# Reading the interface of a minibinder for Nocardia NIPSNAP

The target is a NIPSNAP protein from Nocardia, possibly a single domain of it.

Target sequence: MTTTVTVIDEIAVPRERVEEWSRRWRSDYLPGAGDRGMRVIRQCRGFTSADTVTLLIQWELPGIYEFYRMRAAAGADDGVSRFWQWTDSLAVARSRRVLEEVR

Its site combines a mostly helical surface, including Y65, F67, Y68, R71 and D78, with a strand carrying R94, R96 and V98. The starting design is a helical minibinder of 91 residues.

Starting sequence: EIRLTAKQVAAIQIFVDSKLKAGVSREEILRKARLLADNPDKARAVVKEEIKLPRFDEHVERLGAENEEKWRGLTPDGVMRLAERLVRNKR

Predicted starting complex, target first:
Amino acid sequence: MTTTVTVIDEIAVPRERVEEWSRRWRSDYLPGAGDRGMRVIRQCRGFTSADTVTLLIQWELPGIYEFYRMRAAAGADDGVSRFWQWTDSLAVARSRRVLEEVR
Amino acid sequence: EIRLTAKQVAAIQIFVDSKLKAGVSREEILRKARLLADNPDKARAVVKEEIKLPRFDEHVERLGAENEEKWRGLTPDGVMRLAERLVRNKR
Repeated sequence: MTTTVTVIDEIAVPRERVEEWSRRWRSDYLPGAGDRGMRVIRQCRGFTSADTVTLLIQWELPGIYEFYRMRAAAGADDGVSRFWQWTDSLAVARSRRVLEEVR
Repeated sequence: EIRLTAKQVAAIQIFVDSKLKAGVSREEILRKARLLADNPDKARAVVKEEIKLPRFDEHVERLGAENEEKWRGLTPDGVMRLAERLVRNKR
């Protein structure tokens, strides 16, 4: 009787940095996110402007407790903080939304 | 000197993450987190009433137990460093 938690990351990056950001996300962030319980559901690419690409990553966790546990692990991980600091040094914008399935 | 139990830290983390989920500004979240960390004996009850999370006490007990080594004995400044990381990683 657990309600799935969905996490949506939107990251707007300069067009010329999309490949670099995606490569570093896949190598430096994704494995740890998986170990913390976040499963990738989909990845999408949209357009913000001629010079900017918006990347959307949808994650899933089994329930709200697993979300808080994941957050605790992420908060203790210097690598997570460095990854987002690096992202903020090049991203035009980013956001994260946390949603629960309504039943 | 103020030292928090792991369960008091767990309650404050749930507060931070629940307010981030609700879209509250990071400045407001951090200000209130400081008040909770500076008053740990009241923190759990205050968070329980404000967040109204179903099974709140169960989550605090589990999360605190799973993070006992990392969190027990943190000072308010230590809790604020944790809160700042949580806020930064959300943005």

All structures and binding effects described here come from computation and are not experimental observations. Each design is made from, and compared with, the best one so far, called the reference.

## Helices 1 and 4 at target Y65 and Y68

What happens when the starting design receives R62W in helix 4?

Result: Computed binding goes down sharply. Binder R62 lies against target Y65 and hydrogen-bonds to it through the backbone. The variant has no reliably modelled arrangement, so a poor fit for the bulky ring is only an inference.

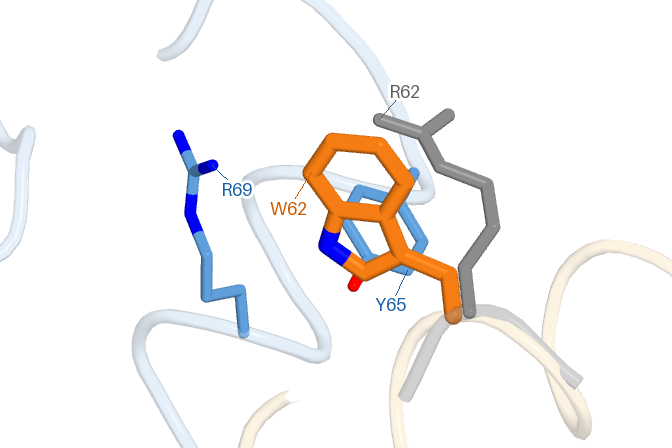
R62W is laid onto the reference pose near target Y65 and R69, with the old side chain gray, the new one orange and target residues blue. Each close-up shows one of several predicted models, with close polar atoms joined by dashes; the text goes by what most predictions agree on, which may be fewer bonds.

How does Q13W in helix 1 fare?

Result: It comes out far behind in the prediction. Binder Q13 hydrogen-bonds to the backbone of target Y68 and touches A72. Tryptophan may be too large so close to the target helix, though the variant cannot be placed with confidence.

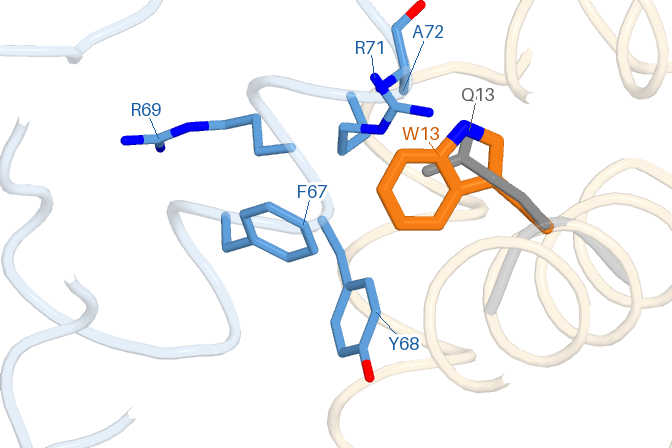
Q13W is overlaid on the reference pose beside target Y68, R71 and A72.

What follows from combining D17L with R62Y?

Result: The pair is predicted to impair binding severely. Binder D17 rests on target Y68 and forms a salt bridge with R71, which leucine cannot do, while tyrosine puts another ring at binder position 62. The complex is uncertain, and neither edit can be blamed alone.

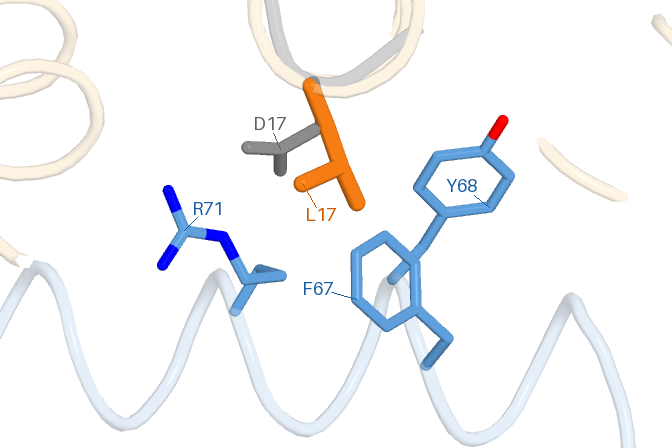
D17L is laid onto the reference pose near target F67, Y68 and R71.

## Charged side chains on helices 4 and 5

What does the charge reversal R85E in helix 5 do?

Result: It is predicted to destabilize the complex greatly. Binder R85 forms a salt bridge with target D78 and hydrogen-bonds to S81 and the G75 backbone. Glutamate cannot donate such bonds and would probably repel D78, although no dependable structure shows this.

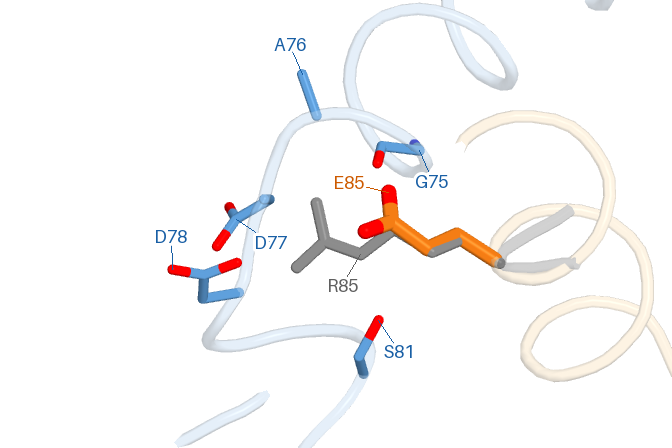
R85E is overlaid on the reference pose by target G75, D78 and S81.

How does E66K in helix 4 compare?

Result: It is far inferior by the score. Binder E66 leans on target Y65 and hydrogen-bonds to it. The variant's placement is unresolved, but a new positive charge near target R69 is a plausible cause.

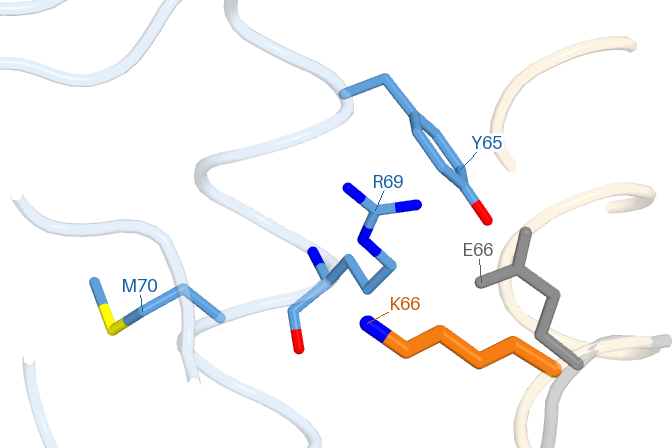
E66K is laid onto the reference pose near target Y65 and R69.

## Helix 5 and the target strand

What is the effect of L86A together with R88E?

Result: Computed binding stays about level, and the start remains the reference. Binder A86 keeps the backbone hydrogen bond to target R71. Where binder R88 only grazes target Q85 and R94, E88 makes a backbone hydrogen bond to R94. Binder K90 gains contact with target Q85, but binder Q13 loses its hold on Y68 and A72, so gains and losses may cancel.

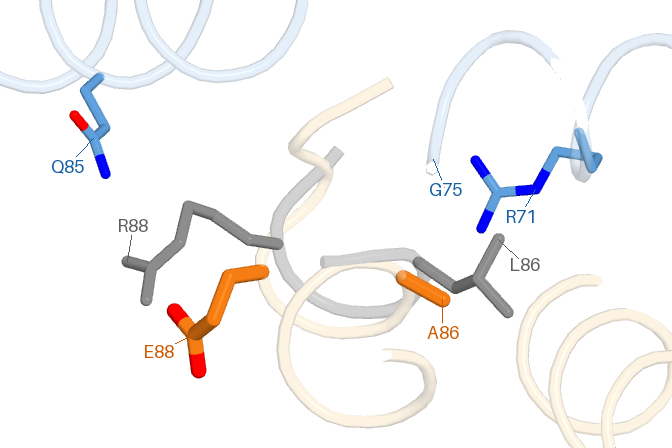
L86A and R88E appear with target R71, G75 and Q85.

What does R88D do by itself?

Result: Computed binding goes up, and this design becomes the reference. The aspartate also makes the backbone hydrogen bond to target R94, and binder R85 gains a bond to the backbone of target D77. Removing a long, positive side chain near R94 may matter more than adding a negative one.

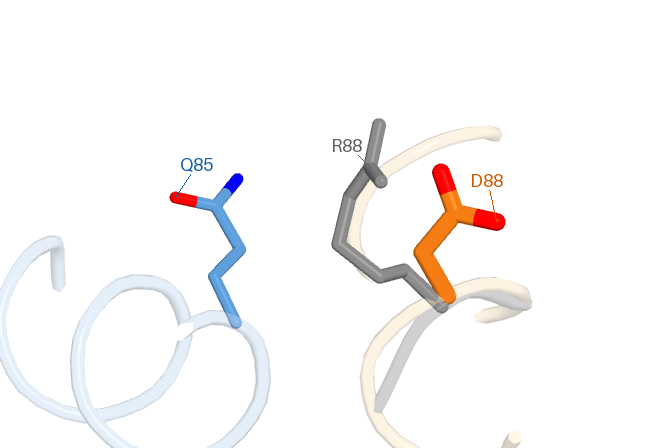
R88D is shown beside target Q85.

How does the complex respond to K90F?

Result: The edit is predicted to improve binding and joins R88D in the reference. Binder K90 lies against target R96, whereas F90 reaches R71, R96 and V98, although binder Q13 loses contact with R71. The ring probably suits the nonpolar surface formed by valine and the arginines' hydrocarbon stems.

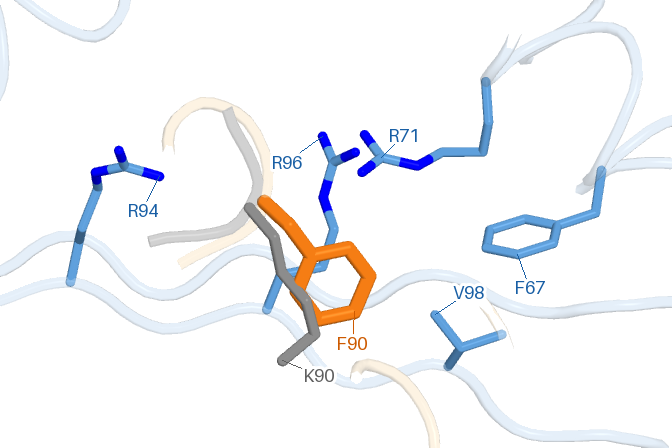
K90F is shown among target R71, R96 and V98.

Where does a design with L86Y and F90V land?

Result: It falls far behind in the prediction. Binder Y86 keeps leucine's contacts with target R71, adding contact with G75 and a hydrogen bond to the A72 backbone. However, binder V90 no longer reaches target V98, binder L82 leaves G75, and binder R91 loses its backbone bond to R94. The smaller valine, the larger tyrosine or both could be responsible.

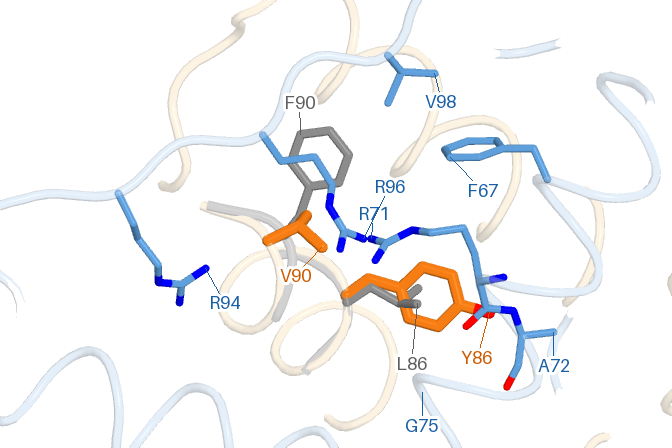
L86Y and F90V appear with target R71, A72, G75, R96 and V98.

What comes of pairing R85H with R91Y at the binder's tail?

Result: Computed binding drops steeply. Binder H85 still hydrogen-bonds to target G75 and S81 but lacks the salt bridge to D78, and binder N89 loses contact with W84. Binder Y91 retains the backbone bond to target R94. A need for the salt bridge would agree with R85E, but this pair does not isolate it.

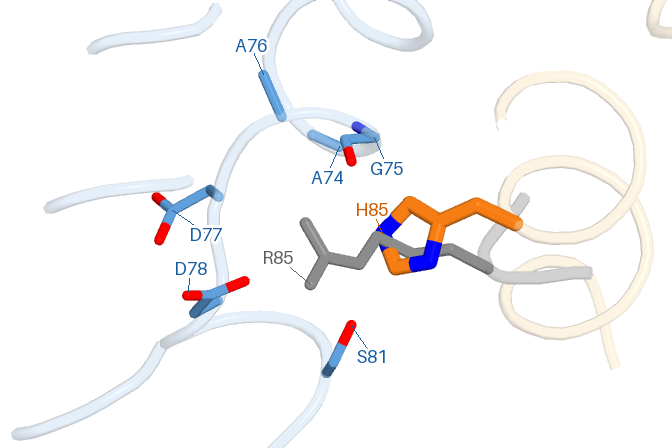
R85H is shown with target G75, D78 and S81.

## Around target F67 and R71

What happens with D17Y in helix 1?

Result: It is predicted to impair binding greatly. Tyrosine cannot reproduce the salt bridge from binder D17 to target R71, and no trustworthy pose emerges. Together with the design containing D17L, this suggests that a small, acidic side chain suits the position.

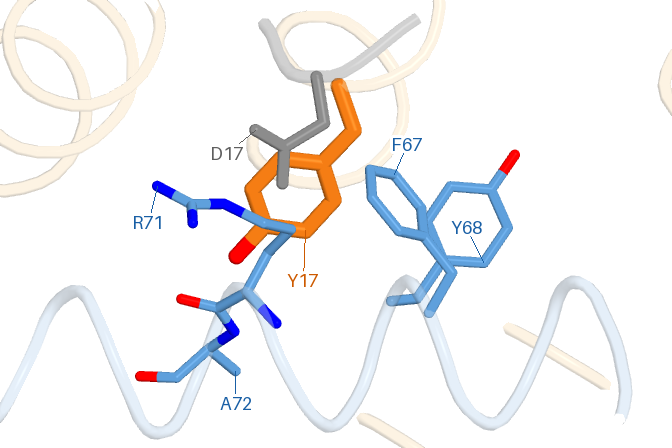
D17Y is shown near target F67, Y68 and R71.

How do L20V and R91W perform together?

Result: By the score, they are far inferior. Binder position 20 hardly meets target R71 with either side chain. Binder W91 contacts target V7, F67, M70, R71, R96 and V98, and its backbone bonds to Y29 and R96 in place of R94. Binder N89 also leaves target W84. The contacts do not readily explain the drop, though rearranging the tail may be costly.

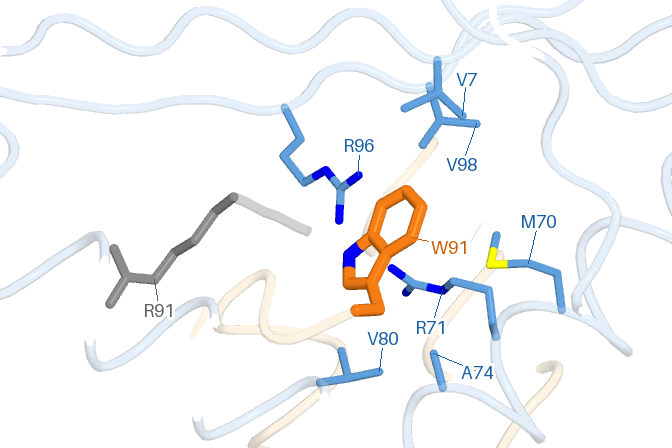
R91W appears near target V7, M70, R71, R96 and V98, with the old binder laid onto the new pose.

## Helix 4 beside target Y65

What does shortening a side chain through E66D do?

Result: Computed binding is essentially unchanged, and the edit is not kept. Binder D66 still hydrogen-bonds to target Y65 but no longer rests against it, and binder L63 loses its backbone bond to Y65. The like charges of binder R62 and target R69 move apart, which may compensate.

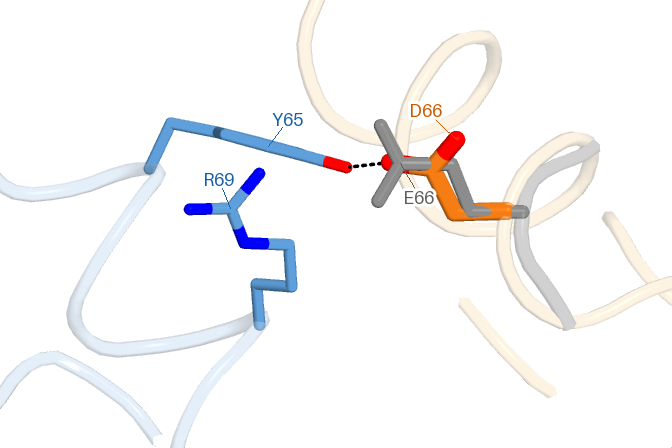
E66D is shown with target Y65 and R69.

How does R62M affect the prediction?

Result: It comes out about even, leaving the reference in place. Binder M62 preserves both the packing and the backbone hydrogen bond with target Y65. Set beside R62W, this suggests that a flexible, unbranched chain matters more here than charge.

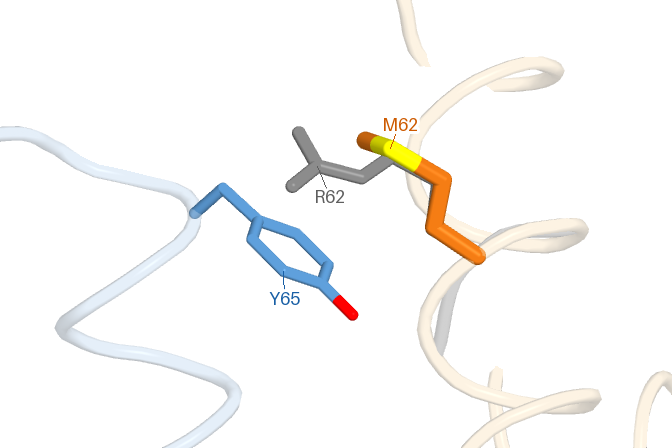
R62M is shown against target Y65.

## Across helices 1, 4 and 5

What is the outcome of V87T with D88Q in the binder?

Result: The pair is roughly equal by the score and is not carried forward. Binder V87 only brushes target R71, and T87 has no consistent contact. Binder Q88 keeps the backbone bond to target R94, supporting the idea that this position needs no negative charge.

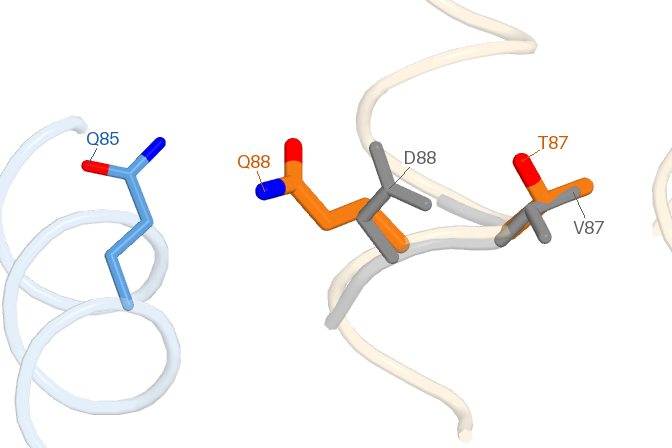
V87T and D88Q appear beside target Q85.

What happens when the binder takes K21I and D88G?

Result: This design comes out ahead in the prediction and becomes the reference. Binder I21 gives up lysine's salt bridge with target E100, keeps contact with V98 and adds F67, which binder D17 now touches too. Binder G88 retains the backbone bond to target R94. Isoleucine plausibly suits the hydrophobic patch, but either edit could supply the gain.

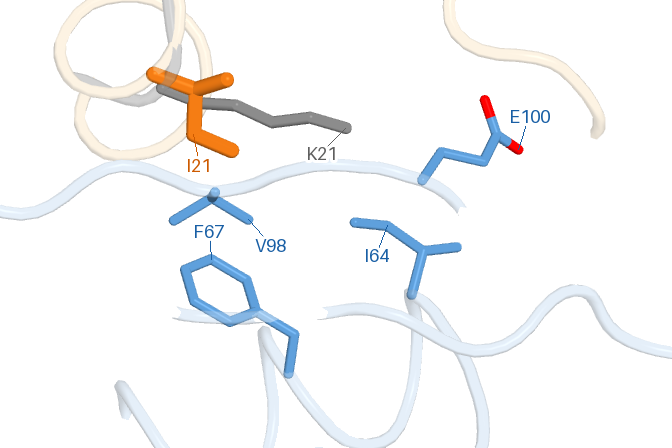
K21I is shown with target F67, V98 and E100.

How do E66I and K70R in helix 4 fare?

Result: Computed binding holds about steady, and the reference stays. Binder I66 contacts target R69 instead of Y65, while binder R70 touches target A76 as lysine does. Binder R62 and L63 lose their backbone bonds to target Y65, and L63 also its packing there. These contacts may be dispensable, or their loss may be offset.

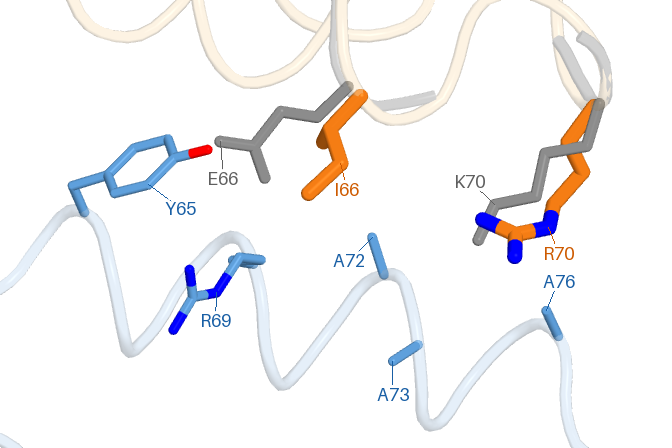
E66I and K70R appear with target Y65, R69 and A76.

## The whole interface

The best design overall carries K21I, R88G and K90F relative to the start, and it comes out far ahead of the start in the prediction.

Final sequence: EIRLTAKQVAAIQIFVDSKLIAGVSREEILRKARLLADNPDKARAVVKEEIKLPRFDEHVERLGAENEEKWRGLTPDGVMRLAERLVGNFR

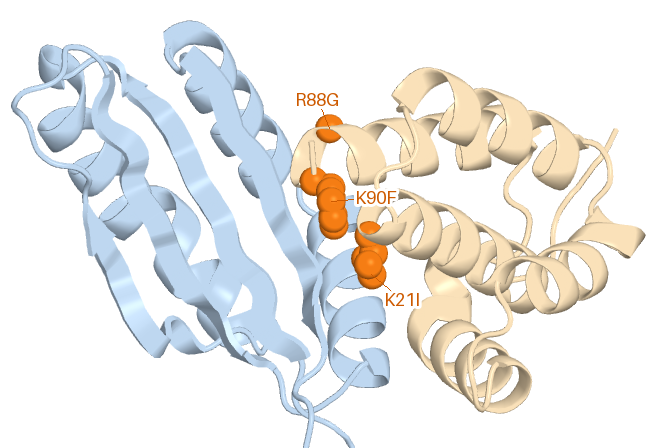
The final complex shows the target in pale blue and the binder in pale orange, with orange spheres marking the side chains that differ from the start.

The predictions favor nonpolar coverage around target F67 and V98. Phenylalanine at binder position 90 has the clearest support, while isoleucine at 21 is supported only alongside glycine at 88. They also favor keeping an acid at binder position 17 facing target R71, arginine at binder position 85 facing target D78, and glutamine at binder position 13 against the target helix.

At binder position 88, they favor a backbone hydrogen bond to target R94, which aspartate, glutamate, glutamine and glycine all permit and the starting arginine lacks. Helix 4 tolerates methionine at 62 and aspartate at 66, or isoleucine there alongside K70R.

The predictions disfavor large rings at binder positions 13, 17 and 62, and charge reversals at 66 and 85. Aromatic residues at 86 and 91 also warrant caution, though that evidence comes only from paired edits.